# Fitting a nanobody to a Thermococcaceae nucleotidyltransferase domain

The surface covered by this nanobody ran from a helix bearing leucines and glutamates, across a strand flanked by aspartates and an arginine, to a second helical patch with a phenylalanine and another arginine. It belonged to a polymerase beta nucleotidyltransferase domain-containing protein from Thermococcaceae. All structures and binding outcomes here were computed, not measured.

Target sequence: MEIEEKIRKALEGHHEIIFAYLHGSFLVTEGFMDIDIAVYVDDSVRDYLEYELSLAVELERMIGKDVDVRVLNDAPPAFRYRAIKGKVILDRDPEVRLNFIERTVWEYLDYEPLERRMREEFLSSIKRV

Starting nanobody: QVQLVESGGGLVQPGGSLRLSCAASGFSFSSLSVAWFRQAPGKEREGVSWLRRKGGKQTYVDSVKDRFTISRHNANNTVYLQMNMLKPEDTAIYYCAATSSSASYLPEDDFSYWGQGTQVTVSS

Co-folded model of the target and the binder:
Amino acid sequence: MEIEEKIRKALEGHHEIIFAYLHGSFLVTEGFMDIDIAVYVDDSVRDYLEYELSLAVELERMIGKDVDVRVLNDAPPAFRYRAIKGKVILDRDPEVRLNFIERTVWEYLDYEPLERRMREEFLSSIKRV
Amino acid sequence: QVQLVESGGGLVQPGGSLRLSCAASGFSFSSLSVAWFRQAPGKEREGVSWLRRKGGKQTYVDSVKDRFTISRHNANNTVYLQMNMLKPEDTAIYYCAATSSSASYLPEDDFSYWGQGTQVTVSS
């Protein structure tokens, strides 16, 4: 809660961020907390890799723990799908976010049927032995 | 713009060794998490070893633990996979991949940058 609020306040100062999710592992077994942040940014961000690394360093200095930042704008569909199942921690434009969710779910479902079929064929082959 | 080029693959006898190289250009490997993936004929591509961008933590799947070693050499911006005690089951195309995420174990979908792959064949 306190760490999440620090993150929210820091992200609020970044006007290029349209919305953001907190995702990934939070409390797995020993109370260890992974801090994974996914952001959707406006056109002012030109280099996503540099942006991800710079923001991660900024947040790590504030929090004293490892932070990963990933830009959603060009991320793979499977990653985007996992991210949007996380917690919304900033949302400046709900319409943009909802449209992003719809595109992500559509794109992920187009990939999942093929992947599921390939897995089923593999499992069937080892079952028959 | 990040480009990855693998090298060092080839034909080797069971029990032999190979060292794969992944050279990066366009960005420093010290700022990225790097992983090796492999794909055997007729199988899904699977992760083999991961090198975390921060701290350099190394992670391996059980099937290669104690036989494979991942390392980073910042001076030449290269990541290596030392493969010892090679088995026929290690035959595959090996891919180098990179990401800005720092988690110790990352699935294929988290990697944005990929090399073209290098063939490793373990056969007598």

Residues are numbered sequentially along each chain, without an antibody numbering scheme. Each mutant was made from the best design so far, called the parent, and compared with it.

## 1. L32M+S102N

The L32M+S102N mutant was predicted to bind far less strongly than the starting design. In the parent, L32 of CDR1 rested against target L49, while S102 of CDR3 hydrogen-bonded to target D68 through both backbone and side chain. The mutant could not be placed reliably on the target. Either longer side chain may have spoiled a close fit, and neither was kept.

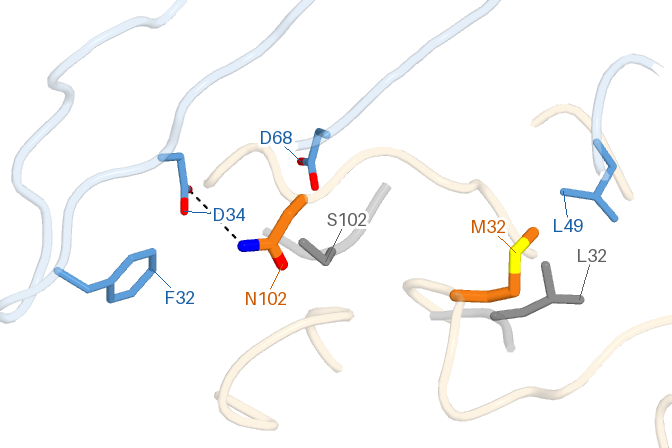
S102N and L32M near target F32, D34, L49 and D68, with old side chains in gray, new ones in orange and target residues in blue. Only one of the repeated predictions is pictured each time, with dashes for its possible hydrogen bonds; only those that persist from model to model count as bonds in the text.

## 2. L32F+Y113V

For L32F+Y113V, the binding prediction was a loss, so the parent stayed. Binder L32 and Y113, the latter in CDR3, had both leaned on target L49, and the mutant had no dependable pose. Both replacements were hydrophobic, which suggests a problem of shape: phenylalanine may have crowded the target leucine, or valine may have fallen short of it.

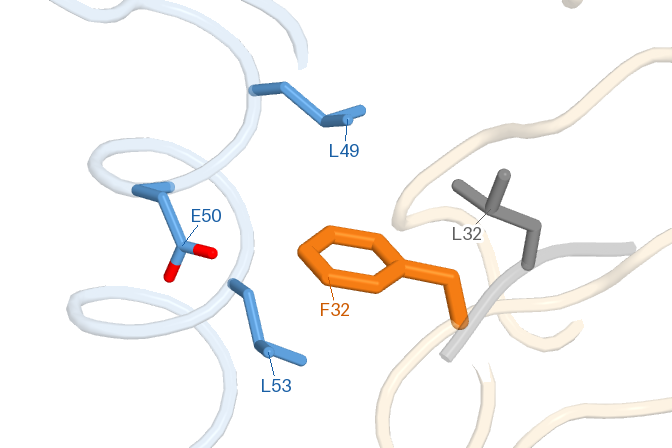
L32F beside target L49, E50 and L53.

## 3. D110E

Judged against the parent, the D110E mutant's modelled grip was about the same, and it was not adopted. In CDR3, D110 had formed a salt bridge with target R82, touched F79 and hydrogen-bonded through its backbone to R70. Glutamate preserved all this and added a salt bridge to target R70. The site apparently accepted either acid, but the added contact brought no clear benefit.

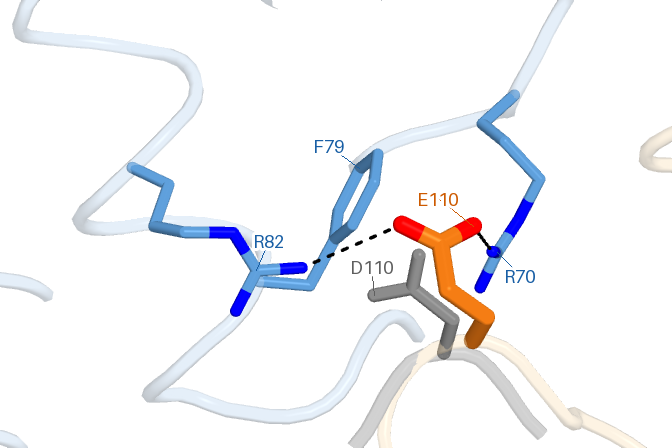
D110E with target R70, F79 and R82.

## 4. S102K

Compared with the parent, the binder carrying S102K showed no real change in predicted affinity. Lysine gave up serine's side-chain hydrogen bond to target D68 but kept the backbone one. It also formed salt bridges with target E60 and D68, lay against D66 and bonded to the backbone of V67.

Meanwhile, binder R53 and K54 lost their bridges to target E60, and R53 lost its bond to target V67. The lysine seems to have taken over partners that CDR2 already held. Serine stayed.

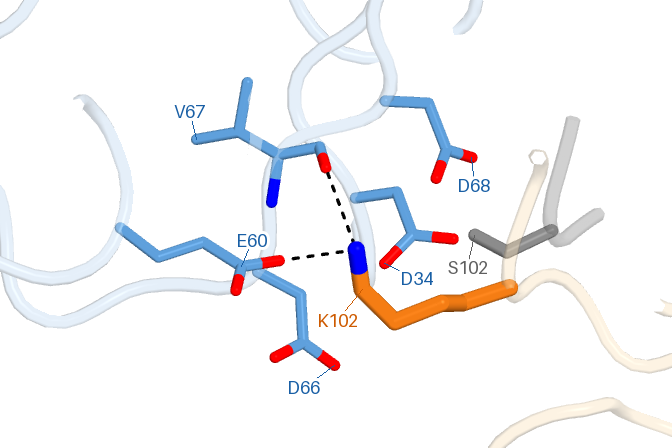
S102K among target D34, E60, D66, V67 and D68.

## 5. S101G+Y113F

The S101G+Y113F mutant was expected to bind about as strongly as the parent, which was retained. CDR3 position 101 only grazed target D68, whether serine or glycine. Phenylalanine at 113 covered target L49 as tyrosine had, suggesting that the hydroxyl was dispensable. New contacts from binder K54 to target D66 and from binder S100 to the target V69 backbone made no evident difference.

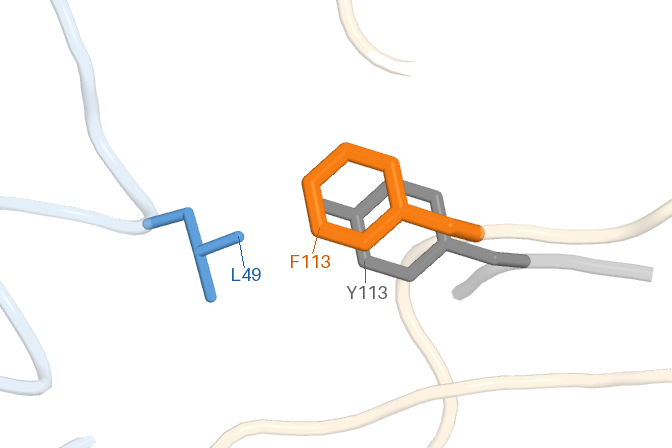
Y113F next to target L49.

## 6. R52G+S100R

The computed verdict on R52G+S100R was a large loss of binding, and the pair was dropped. In CDR2, R52 had formed a salt bridge with target D66. In CDR3, S100 had nestled against target E52 and L53, hydrogen-bonding to the glutamate. No credible complex emerged for the mutant. Glycine removed a charge facing an acidic surface, and arginine may have been too large for serine's place, but the two effects could not be separated.

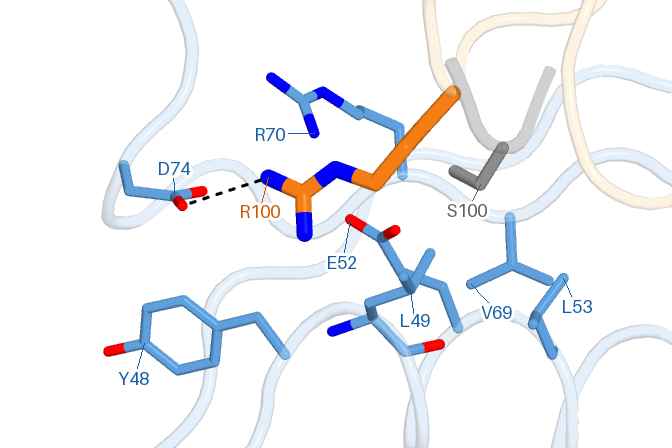
S100R amid target residues including L49, E52, L53, V69 and R70.

## 7. R53E+K54Q

Set against the parent, R53E+K54Q had a far looser predicted hold and was discarded. Both CDR2 residues had made salt bridges with target E60, and R53 had also paired with target D68, rested on L53 and bonded to the V67 backbone. The mutant's placement was uncertain. Reversing one positive charge and neutralizing its neighbor plausibly turned attraction to this acidic patch into repulsion.

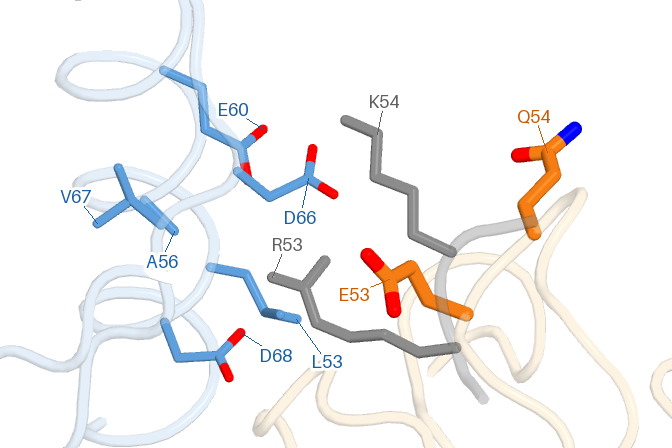
R53E and K54Q with target L53, E60, D66, V67 and D68.

## 8. A103G+P107R

Relative to the parent, the binder carrying A103G+P107R gained predicted affinity. Both replacements lay in CDR3. A103 had made a backbone hydrogen bond to target D68, whereas glycine only brushed D34 and D68. P107 had scarcely reached target R82, while arginine lay against it despite their like charges. Binder D109 also gained a hydrogen bond to the backbone of target F79.

These contacts did not readily explain the gain, though adding glycine and removing proline may have let the loop settle differently. This mutant became the parent.

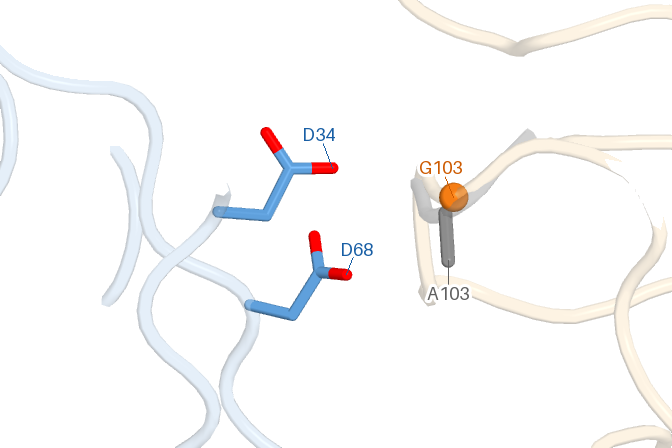
A103G near target D34 and D68.

## 9. L32Q+D110K

The L32Q+D110K mutant was predicted to bind much more weakly than its new parent and was set aside. It lacked a trustworthy pose, but the old contacts suggested two liabilities. Glutamine put a polar group where binder L32 had met target L49. Lysine reversed the charge of binder D110, which had paired with target R82 and bonded through its backbone to target R70.

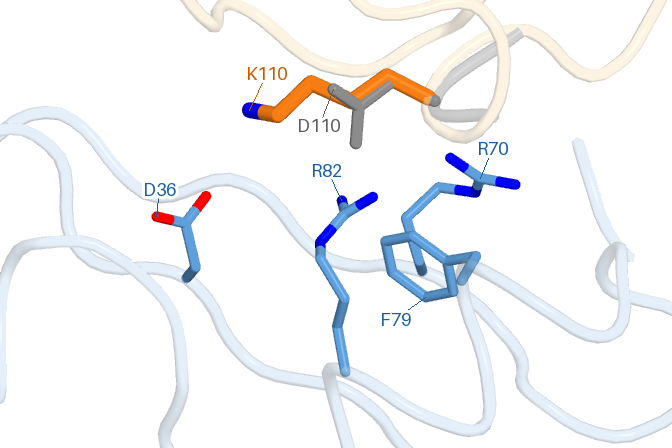
D110K laid onto the parent's pose, with target D36, R70, F79 and R82.

## 10. D109A+S112E

For D109A+S112E, the binding prediction was a large loss, leaving the parent in place. In CDR3, D109 had touched target A78, bonded to the F79 backbone and formed a salt bridge with R82, while binder S112 had hydrogen-bonded to target R70. The mutant could not be positioned with confidence. Alanine could not supply aspartate's polar side-chain contacts, and glutamate, although suited in charge to an arginine, may have been too long.

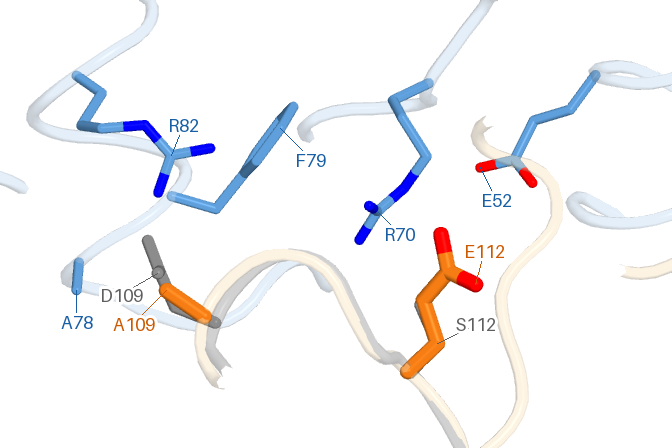
D109A and S112E laid onto the parent's pose, with target E52, R70, A78, F79 and R82.

## 11. R107S+F111Y

Judged against the parent, R107S+F111Y had a looser modelled hold and was not kept. Serine at CDR3 position 107 lost arginine's contact with target R82, while position 111 only skimmed target P76 with either ring. Binder T99 gained a hydrogen bond to target R70, but binder R52 lost its bridge to target D66, and binder D109 its bond to the target F79 backbone. That bond had arrived with A103G+P107R, hinting that R107 helped arrange the loop, although F111Y may have shared the blame.

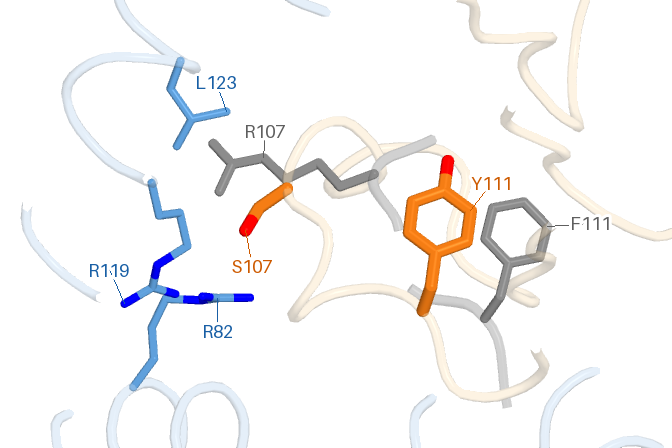
R107S and F111Y with target R82, R119 and L123.

## 12. S31R

Compared with the parent, the binder carrying S31R showed a gain in computed affinity. Serine at this CDR1 position had hardly reached target L53. Arginine lay against that leucine and formed a salt bridge with target E50, its long aliphatic stem and charged tip suiting a helix that offered both kinds of partner. Hydrogen bonds also appeared from binder T99 to target R70 and from the binder G103 backbone to target D68. As a lone replacement, S31R earned the credit, and it was carried forward.

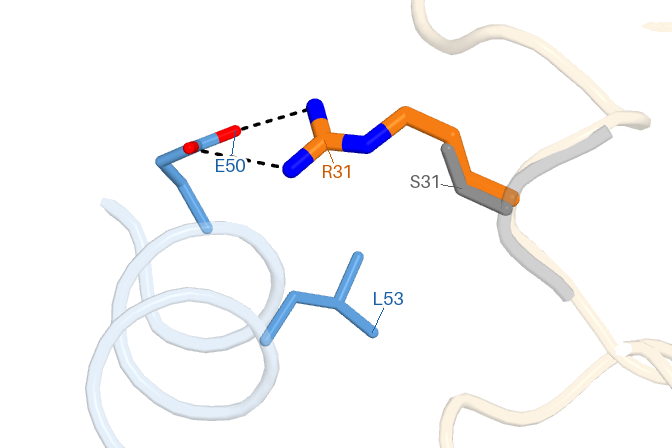
S31R beside target E50 and L53.

## 13. S101L+Y105T

The S101L+Y105T mutant was expected to bind more strongly, and it became the parent. In CDR3, S101 had by now been hydrogen-bonding to target R70, whereas leucine lay against target D68. Position 105 made no lasting target contact before or after. Binder D109 gained contact with target P76, while binder R52 lost its bridge to target D66, T99 its bond to target R70, and S100 its packing against target E52.

Leucine may have filled space over the strand, but the contacts did not clearly account for the gain, and an indirect effect of Y105T remained possible.

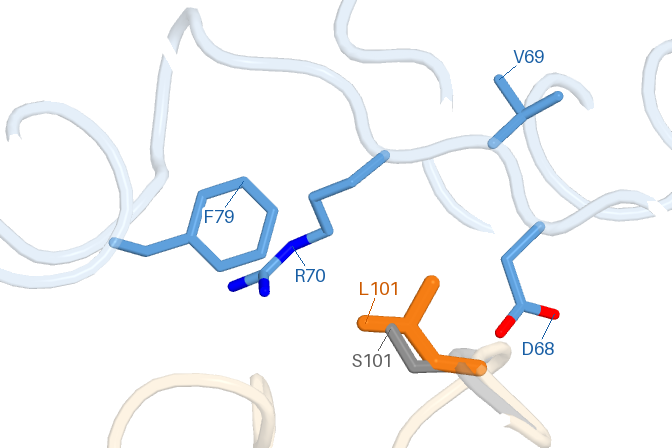
S101L with target D68, V69, R70 and F79.

## 14. S100M+S112M

The computed verdict on S100M+S112M was a large loss of binding, so both serines stayed. These CDR3 residues had hydrogen-bonded to target E52 and R70 respectively, with S100 also touching target L53. No reliable pose was found for the mutant. Methionine added bulk and removed the hydroxyl at each site, suggesting that at least one needed a small polar residue.

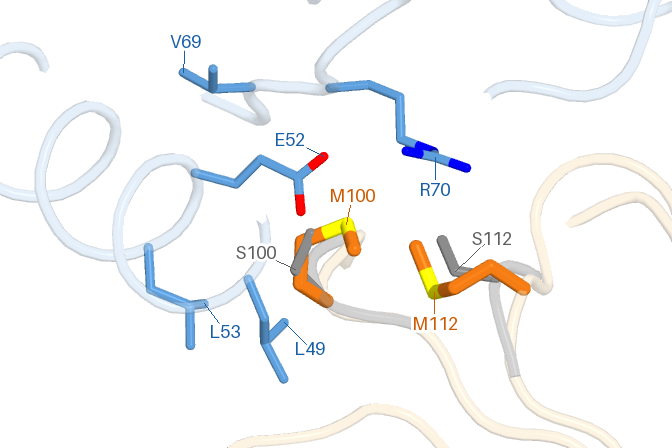
S100M and S112M near target L49, E52, L53, V69 and R70.

## 15. L101K+R107Y

Set against the parent, L101K+R107Y had a looser predicted grip and was rejected. Lysine at CDR3 position 101 still lay against target D68 and added a salt bridge to D36, but it brought positive charge close to target R82. Tyrosine at 107 touched that same arginine, as R107 had, and binder D109 lost contact with target P76. Repulsion at 101 may have outweighed the new bridge, or the loop may have missed R107.

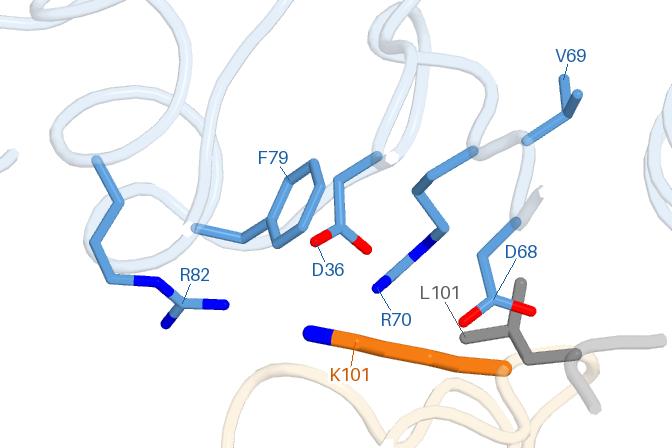
L101K among target D36, D68, V69, R70, F79 and R82.

## The best design and what the target favored

The best design came from mutant 13 and carried S31R+S101L+A103G+Y105T+P107R. It was predicted to bind far better than the start, with a confidently modelled interface.

Final sequence: QVQLVESGGGLVQPGGSLRLSCAASGFSFSRLSVAWFRQAPGKEREGVSWLRRKGGKQTYVDSVKDRFTISRHNANNTVYLQMNMLKPEDTAIYYCAATSLSGSTLREDDFSYWGQGTQVTVSS

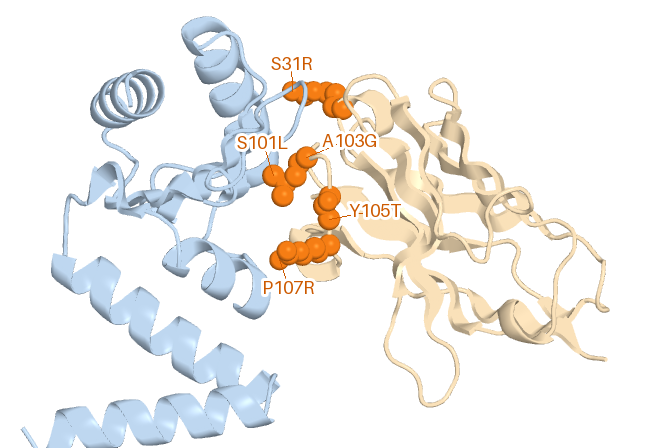
The whole final complex, with the target in pale blue, the binder in pale orange and side chains that differ from the start as orange spheres.

At the target's leucine-bearing helix, the predictions favored hydrophobic cover from binder F27, L32 and an aromatic ring at 113, with R31 reaching target E50. Opposite the target's acidic E60, D66 and D68, they favored positive charge at binder 53 and 54, alongside backbone hydrogen bonds from 102 and 103. Around target R70 and R82, they favored acids at binder 109 and 110. Small polar serines suited binder 100 and 112. Leucine at 101, glycine at 103, threonine at 105 and arginine at 107 were also favored, though like most of these preferences they rested on paired replacements.

The predictions argued against reversing the charge of binder R53 or D110, removing the acid at 109, enlarging S100 or S112, and replacing L32. They also gave no reason to add a salt bridge for its own sake, especially one that displaced an existing partner.